Substitutions in a nanobody against a thioredoxin-dependent peroxiredoxin

Target, a thioredoxin-dependent peroxiredoxin from Gemmatimonadota: MSEGLLQVGTEAPAWSAETSDGTRASLADFRGKQAVMLMFYPMDDTPGCTKQMCTARDEGTQYAAAGVARFGVNPGGVESHRGFADKYSLDFPLLVDDNSAIAAAYGVLREDGYTGRATYLIDRDGRIAYAAAGAHGADEVLEALHGG

Starting binder, a nanobody (VHH): QVQLVESGGGLVQPGGSLRLSCAASGFKFDEYDMNWVRQPPGKGLEWVSDIDEQGTYKTYADSVEGRFTIIRDNDKKMVYLQMTSLKTEDTAVYYCARGYFDLGDDGILYPLEYEGQGTQVTVSS

This is the structural model for those sequences.
């Protein structure tokens, strides 16, 4: 899983997916406008994934100030994602990763079929600025926008 | 073959401390959340704690928060549970478990795939 992570500096794979709020999002919508943070996680509403998503929610002011849009990524359906987002008042959408296609393209699909926990930041030019296995906080992730 | 081997249980007085260990083998240890769960006498399994793959995030059941600490060492493929201020209601068989659980609203953690043989903790005067 971690050996499959995409290299910093490479073009981020494109995606288009339904979101937890009933809209559709595409990476292309952010090109030239905002950086995009993708937070891959194994399962809605589990202790570790809840902590990951709630931490991202609590750091929302830092991401907003840096011009970063945040997305959770997991193959759970719209209803599961909506339930998870509503339960913990997540203020960012969760992408419905149909057939785990986004996880596969980003090298985070595990051999057992779960989405691995990983953090990516994609800059305004559509290039990967940060990639790491696991959950990571705003201080670490946002540092990648300033120096790379 | 996935194996999880717990140790470190024992008899301890209320207010005492104990450190449980779990040795893991047979899988990519640094790719999974690890959990402690326990089974009190005559009861079902209850979730105690979770630690993410890198040890960045740790979570605890309300009943143990502030008293128990989960720790992992990915180089040694070990999980630990440091228990302090033990109470008689902490008496249980403690299991190390890999992975994630299907969270119905009942809060039951299944050892969804794998758990060890368990280690007995008895808190008694």
């Amino acid at each position: 899983m971690s050996e499959g992570l995409l290299q910093v500096g490479t073009e981020a794979p494109a995606w288009s997916a339904e979101t937890s709020d009933g809209t559709r999002a595409s990476l292309a919508d952010f090109r030239g406008k905002q950086a995009v943070m993708l937070m891959f996680y194994p399962m809605d509403d589990t202790p570790g994934c809840t902590k990951q998503m709630c931490t991202a929610r609590d750091e929302g002011t830092q991401y907003a100030a840096a011009g970063v849009a945040r997305f959770g990524v997991n193959p759970g359906g719209v209803e599961s994602h909506r339930g998870f987002a509503d339960k913990y008042s997540l203020d960012f959408p969760l992408l419905v990763d149909d057939n785990s296609a986004i996880a596969a393209a980003y090298g985070v699909l595990r051999e057992d079929g779960y989405t691995g926990r990983a953090t990516y930041l994609i800059d305004r030019d559509g290039r990967i600025a940060y990639a790491a296995a696991g959950a990571h906080g705003a201080d670490e992730v946002l540092e990648a926008l300033h120096g790379g | 073959q996935v194996q999880l081997v717990e140790s470190g249980g024992g008899l301890v007085q209320p207010g005492g401390s104990l450190r449980l260990s779990c040795a893991a083998s047979g899988f990519k240890f640094d790719e999974y959340d690890m959990n402690w769960v326990r089974q009190p006498p005559g009861k079902g399994l209850e979730w105690v704690s979770d630690i993410d793959e890198q040890g960045t995030y740790k979570t605890y059941a309300d009943s143990v928060e502030g008293r128990f600490t989960i720790i992992r060492d990915n180089d040694k493929k070990m999980v630990y549970l440091q228990m302090t201020s033990l109470k008689t209601e902490d008496t249980a068989v403690y299991y190390c478990a890999r992975g994630y659980f299907d969270l119905g609203d009942d809060g039951i953690l299944y050892p969804l795939e794998y758990e060890g043989q368990g280690t007995q903790v008895t808190v008694s005067s």

The site on the target includes the loop from Pro42 to Thr46 and the helical residues that follow it, Pro47, Gly48, Lys51, Gln52 and Thr55. Other loops supply Met1, the stretch from Gly134 to Gly137 beside strand residue Ala133, and a highly charged patch of Arg110, Glu111, Asp112, Tyr114 and Arg117. Residues are numbered sequentially along each chain, not by an antibody scheme.

Structures and binding effects alike come from computation, not measurement. Each candidate is built on the running best and compared with it, beginning with the starting binder.

1. Problem: Binder Tyr100 rests against target Pro42 and hydrogen-bonds to Arg110, while binder Leu103 grazes target Asp45. What does Y100F/L103D do? Solution: The candidate is predicted to bind worse and is set aside. Its placement on the target is too uncertain to give new contacts. Losing the tyrosine hydroxyl could matter, as could putting an acid near target Asp45, but this pair cannot separate the two.

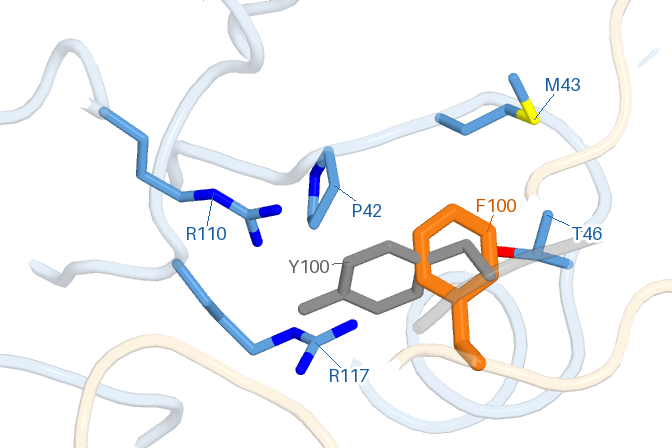
Y100F is shown with the old side chain in gray, the new one in orange, and target Pro42, Met43, Thr46, Arg110 and Arg117 in blue. Each close-up shows one of several predicted models, with close polar atoms joined by dashes; a bond that most other predictions lack is treated as absent in the text.

2. Problem: Binder Leu103 makes only glancing contact with target Asp45. How does L103N, a polar residue of similar size, fare? Solution: Predicted affinity is about the same, so leucine stays. Asn103 hydrogen-bonds to target Asp45, Thr50 and Tyr88, makes backbone hydrogen bonds with Asp45 and Lys87, and lies against Asp45, Thr46 and Pro47. The added contacts bring no clear gain, perhaps because they only repay the cost of stripping water from polar groups.

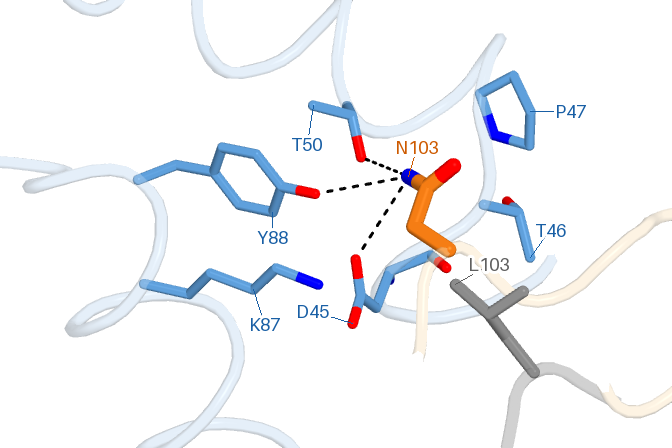
L103N is shown with the old binder laid onto the new pose, among target Asp45, Thr46, Pro47, Thr50, Lys87 and Tyr88.

3. Problem: Y100F alone removes the hydroxyl from binder Tyr100, which touches target Pro42 and hydrogen-bonds to Arg110. What follows? Solution: Predicted affinity falls, and the running best is unchanged. No reliable pose emerges, but the substitution is now isolated. Since the ring is retained, the likely lesson is that this position benefits from a polar partner for target Arg110.

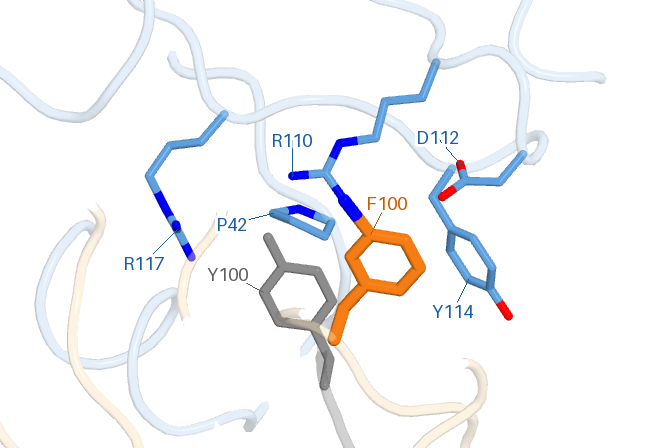
Y100F is shown near target Pro42, Arg110, Asp112, Tyr114 and Arg117.

4. Problem: Binder Tyr100 contacts target Pro42 and Arg110, and binder Phe101 leans on target Pro47. What happens when Y100E/F101V replaces both rings? Solution: This candidate is predicted to bind better and becomes the running best. Glu100 forms salt bridges with target Arg110 and Arg117 and fits against Pro42, Met43 and Thr46. Binder Val101 only brushes target Thr46 and Pro47. Pairing an acid with the arginines is a plausible source of the gain, although neither substitution is tested alone.

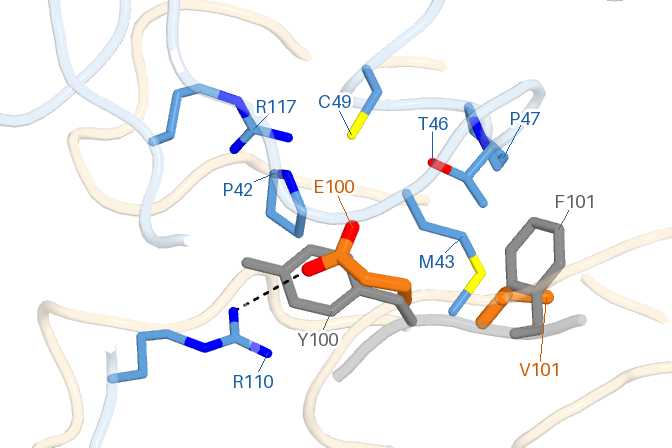
Y100E/F101V is shown with target Pro42, Met43, Thr46, Pro47, Cys49, Arg110 and Arg117.

5. Problem: In the running best, binder Glu113 has no consistent contact with the target. What is the effect of shortening it with E113D? Solution: Predicted affinity hardly moves, and glutamate is kept. Asp113 finds no lasting partner either, so retaining the charge at this peripheral position probably leaves the interface much as it is.

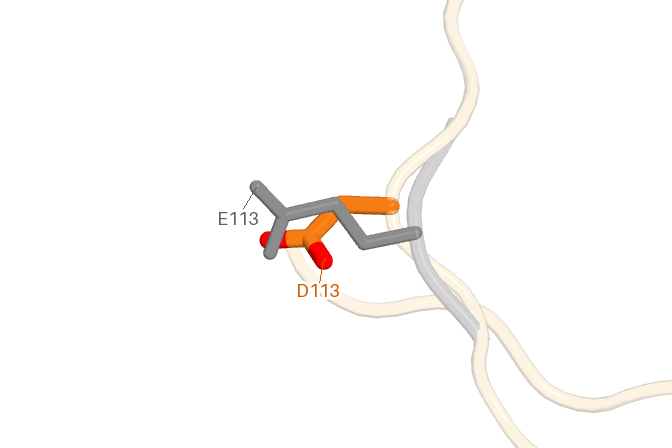
E113D is shown with no target residue close enough to be drawn.

6. Problem: Binder Tyr32 lies against target Arg110 and Asp112. How does Y32N compare? Solution: Predicted affinity decreases sharply, so tyrosine remains. The complex cannot be modelled with confidence. A broad aromatic ring can support the side chains of charged residues, and the small amide of asparagine probably cannot cover the same surface.

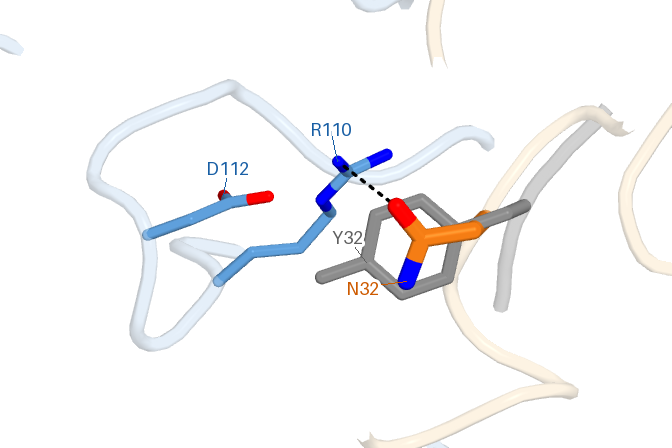
Y32N is shown beside target Arg110 and Asp112.

7. Problem: Binder Asp33 forms a salt bridge with target Arg117. What comes of D33K? Solution: The candidate is predicted to bind far worse and is dropped. There is no trustworthy pose to inspect, but reversing the charge would be expected to break the bridge and bring a positive group close to the arginine.

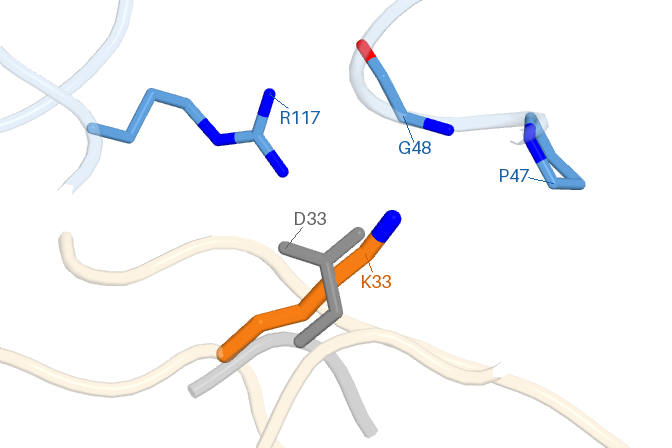
D33K is shown with target Pro47, Gly48 and Arg117.

8. Problem: Binder Asp102 lightly touches target Met43, Asp45 and Thr46. What does D102L do? Solution: Predicted affinity rises greatly, and the substitution is carried forward. Leu102 settles against target Asp45 and Thr46. It likely helps both by removing a negative charge beside an acidic loop and by covering the nonpolar parts of these polar residues.

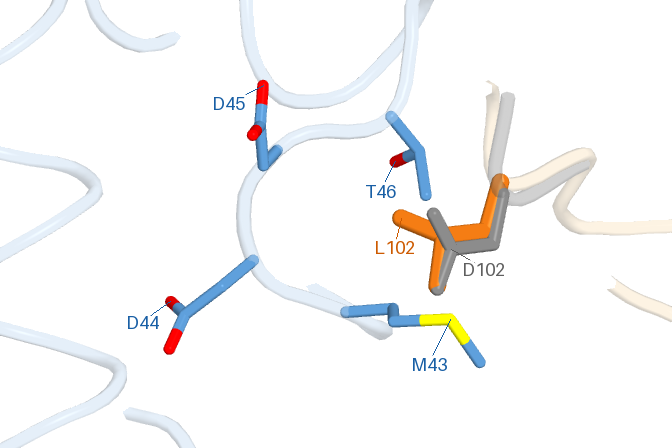
D102L is shown alongside target Met43, Asp44, Asp45 and Thr46.

9. Problem: Binder Glu53 runs alongside target Arg117 and forms a salt bridge with it. How does E53G fare? Solution: It is predicted to bind worse, and the running best stands. Gly53 makes no persistent target contact, and binder Lys28 also loses its packing against target Glu111. The missing charge pair is the simplest explanation, and the added flexibility of glycine may contribute.

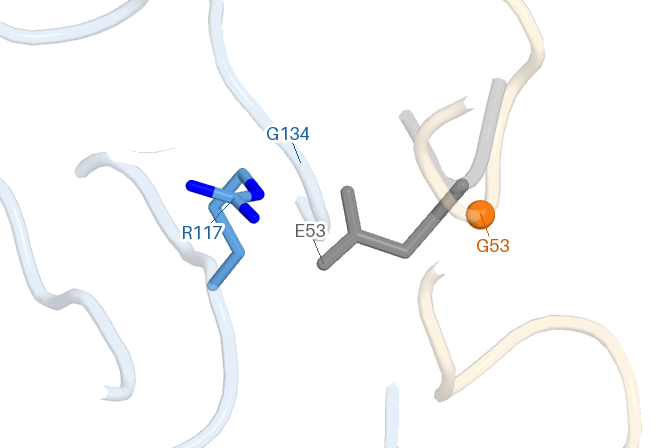
E53G is shown near target Arg117 and Gly134.

10. Problem: Binder Glu31 touches target Met1 and hydrogen-bonds to its backbone. What is the result of E31F? Solution: Predicted affinity falls steeply, so glutamate stays. Phe31 still touches Met1, but the hydrogen bond is gone, as is the salt bridge from binder Lys28 to target Glu111. Binder Thr59 and Val101 gain packing against target Pro47, which apparently does not make up for the polar interactions lost.

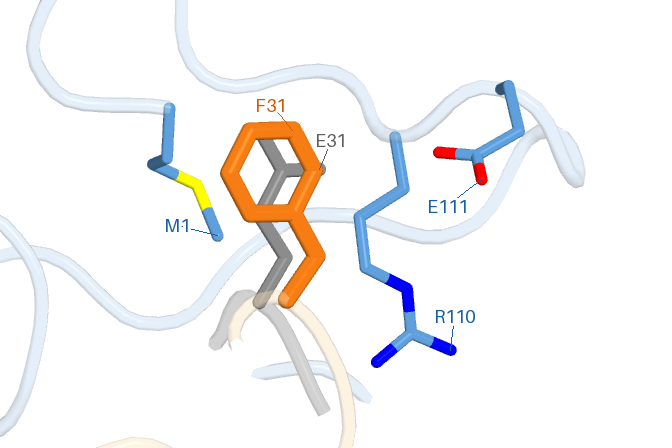
E31F is shown with target Met1, Arg110 and Glu111.

11. Problem: Binder Asp33 pairs with target Arg117, and binder Leu102 covers target Asp45 and Thr46. What happens with D33E/L102G? Solution: The pair is predicted to bind much worse and is not kept. Glu33 preserves the salt bridge, whereas Gly102 has no stable contact. This points to the missing leucine side chain, though a cost from the longer acid at position 33 cannot be excluded.

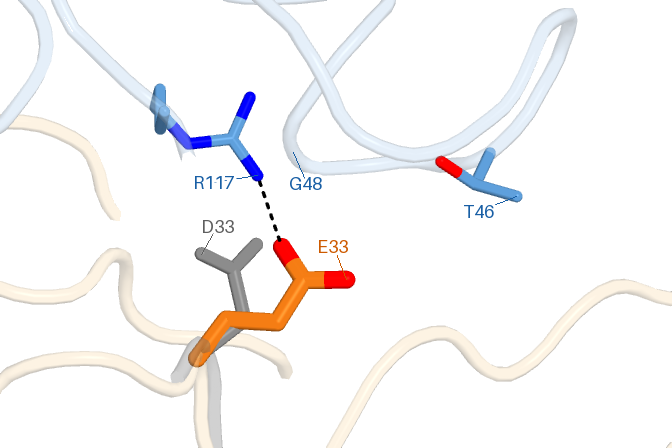
D33E is shown near target Thr46, Gly48 and Arg117.

12. Problem: Binder Asp50 skims target Pro47 and Gly48, while binder Tyr57 lies across target Lys51, Gln52, Thr55 and Ala135. How does D50T/Y57S compare? Solution: There is a large decrease in predicted affinity, and neither substitution is retained. Thr50 just reaches target Pro47, and Ser57 keeps only a faint contact with Lys51. Losing the ring that spans the helix is the likelier cause, but the two effects are not separated.

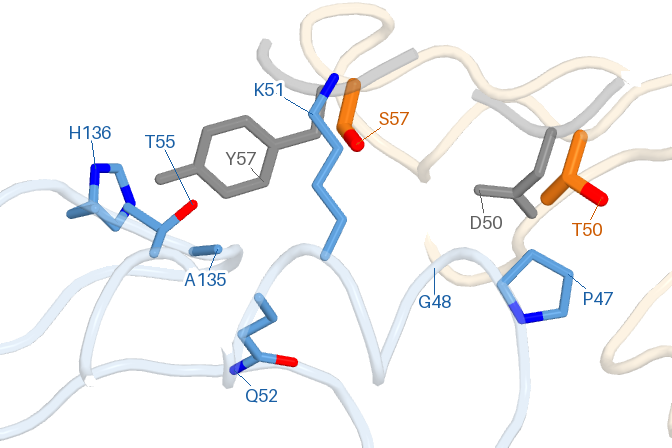
D50T/Y57S is shown with target Pro47, Gly48, Lys51, Gln52, Thr55, Ala135 and His136.

13. Problem: Binder Glu100 now sits against target Pro42, Met43 and Thr46 and forms a salt bridge with Arg110. What does E100R do? Solution: Predicted affinity falls a long way, and glutamate remains. The pose is uncertain, but repulsion from target Arg110 and Arg117 is a reasonable inference. It fits the other variants here, since glutamate and tyrosine can accept a hydrogen bond from arginine, while phenylalanine offers no polar group.

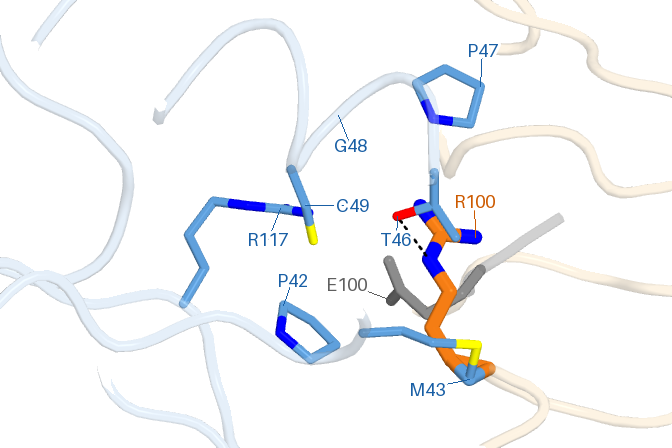
E100R is shown among target Pro42, Met43, Thr46, Pro47 and Arg117.

14. Problem: Binder Leu102 rests on target Asp45 and Thr46. What follows from L102T? Solution: The candidate is predicted to bind far worse, so leucine is kept. Thr102 makes only marginal contact with target Met43 and Thr46, although binder Thr59 gains packing against target Pro47. Threonine is also uncharged, which suggests that leucine's reach and hydrophobic bulk matter beyond the removal of the original acid.

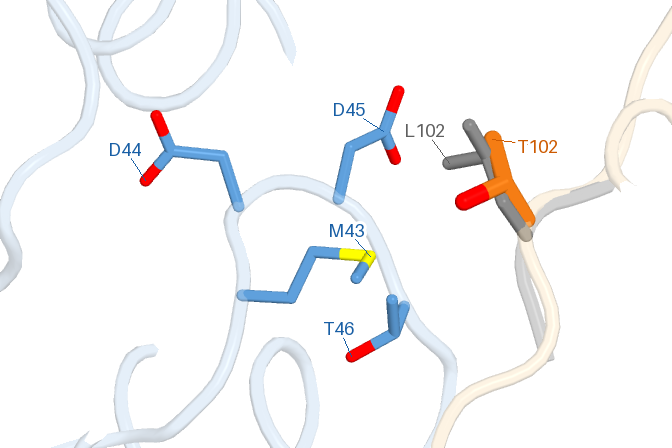
L102T is shown beside target Met43, Asp44, Asp45 and Thr46.

15. Problem: Binder Leu103 now lies against target Pro47, and binder Gly104 has no regular target contact. How does L103D/G104D fare? Solution: Predicted affinity decreases greatly, leaving the running best in place. No dependable pose is available. Possible causes include lost packing, two new negative charges near target Asp44 and Asp45, and the loss of glycine's backbone freedom. Neither substitution can be blamed alone.

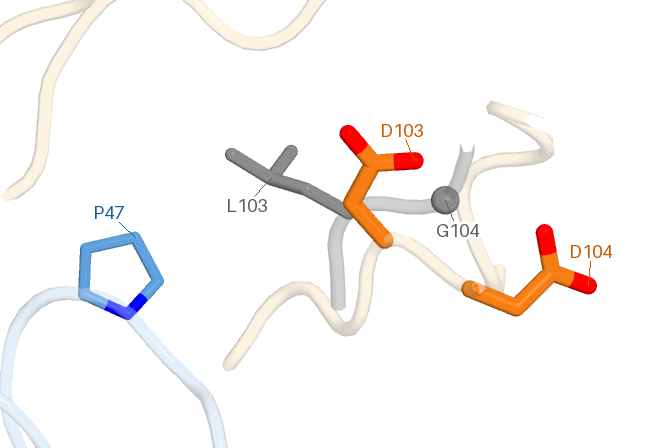
L103D/G104D is shown with target Pro47.

16. Problem: Binder Gln54 is in slight contact with target Ala133. What is the effect of Q54L? Solution: Predicted affinity increases, making this the running best. Leu54 nestles against target Gly134, where the absence of a side chain may let a nonpolar group approach the backbone. The gain comes even though binder Glu113 now sits near the like-charged target Asp112.

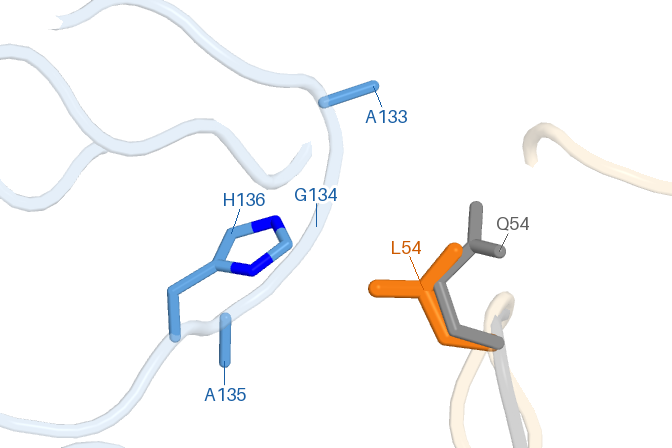
Q54L is shown near target Ala133, Gly134, Ala135 and His136.

17. Problem: Binder Leu54 contacts target Gly134, and binder Val101 grazes target Thr46 and Pro47. What comes of L54V/V101N? Solution: This candidate is predicted to bind much worse and is set aside. Its pose is too doubtful for contacts to explain the result. Valine may be too short at position 54, or asparagine too polar beside the target's proline, or both.

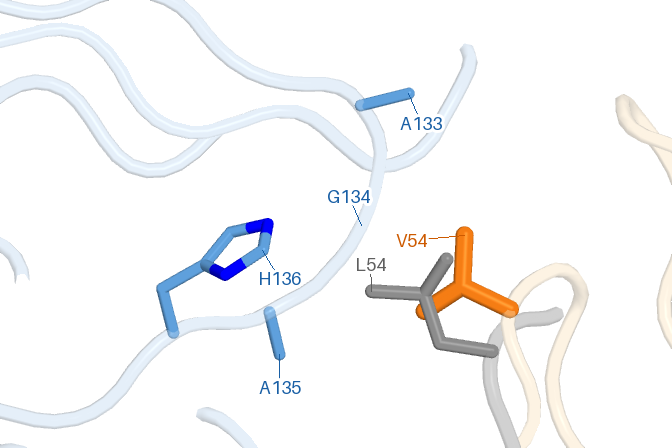
L54V is shown with target Ala133, Gly134, Ala135 and His136.

The overall best is candidate 16, which carries Q54L/Y100E/F101V/D102L. It is predicted to bind far better than the starting binder, and its interface is modelled with confidence.

Its sequence: QVQLVESGGGLVQPGGSLRLSCAASGFKFDEYDMNWVRQPPGKGLEWVSDIDELGTYKTYADSVEGRFTIIRDNDKKMVYLQMTSLKTEDTAVYYCARGEVLLGDDGILYPLEYEGQGTQVTVSS

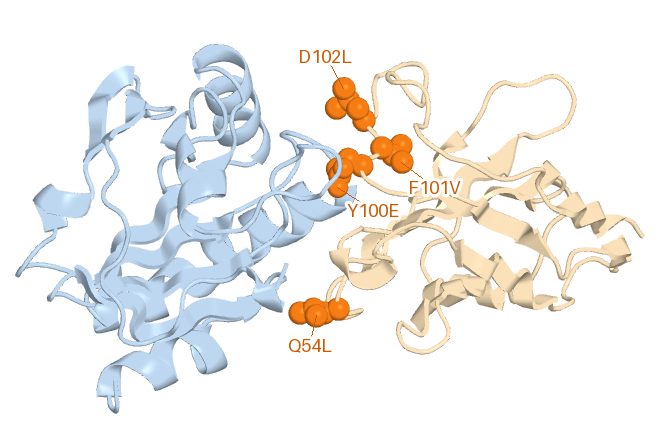
The whole final complex is shown with the target in pale blue, the binder in pale orange, and the side chains that differ from the start as orange spheres.

Against this target, the predictions favor acidic side chains facing the arginines. Binder Glu100 pairs with target Arg110, while binder Asp33 and Glu53 pair with target Arg117. The support for Glu100 comes with Val101 beside it, whose own contribution is unresolved. Toward the edge of the site, binder Glu31 hydrogen-bonds to the backbone of target Met1, and binder Lys28 pairs with target Glu111.

Elsewhere, the predictions favor side chains large enough to cover the surface. Leucine suits binder position 102, against target Asp45 and Thr46, and position 54, against target Gly134. Tyrosine suits binder position 32, against target Arg110 and Asp112, and probably position 57, across the target helix. There is more latitude at binder position 103, where asparagine matches leucine in the starting binder, and at position 113, where either acid serves.

The predictions disfavor positive charge at binder positions 33 and 100, phenylalanine at 31 and 100, glycine at 53, asparagine at 32, and short or acidic residues at 102. Paired substitutions also argue, less directly, against shrinking positions 54 and 57 or adding acids at 103 and 104. Negative charge is thus favored where it meets a specific partner, and extra hydrogen bonds do not by themselves ensure higher predicted affinity.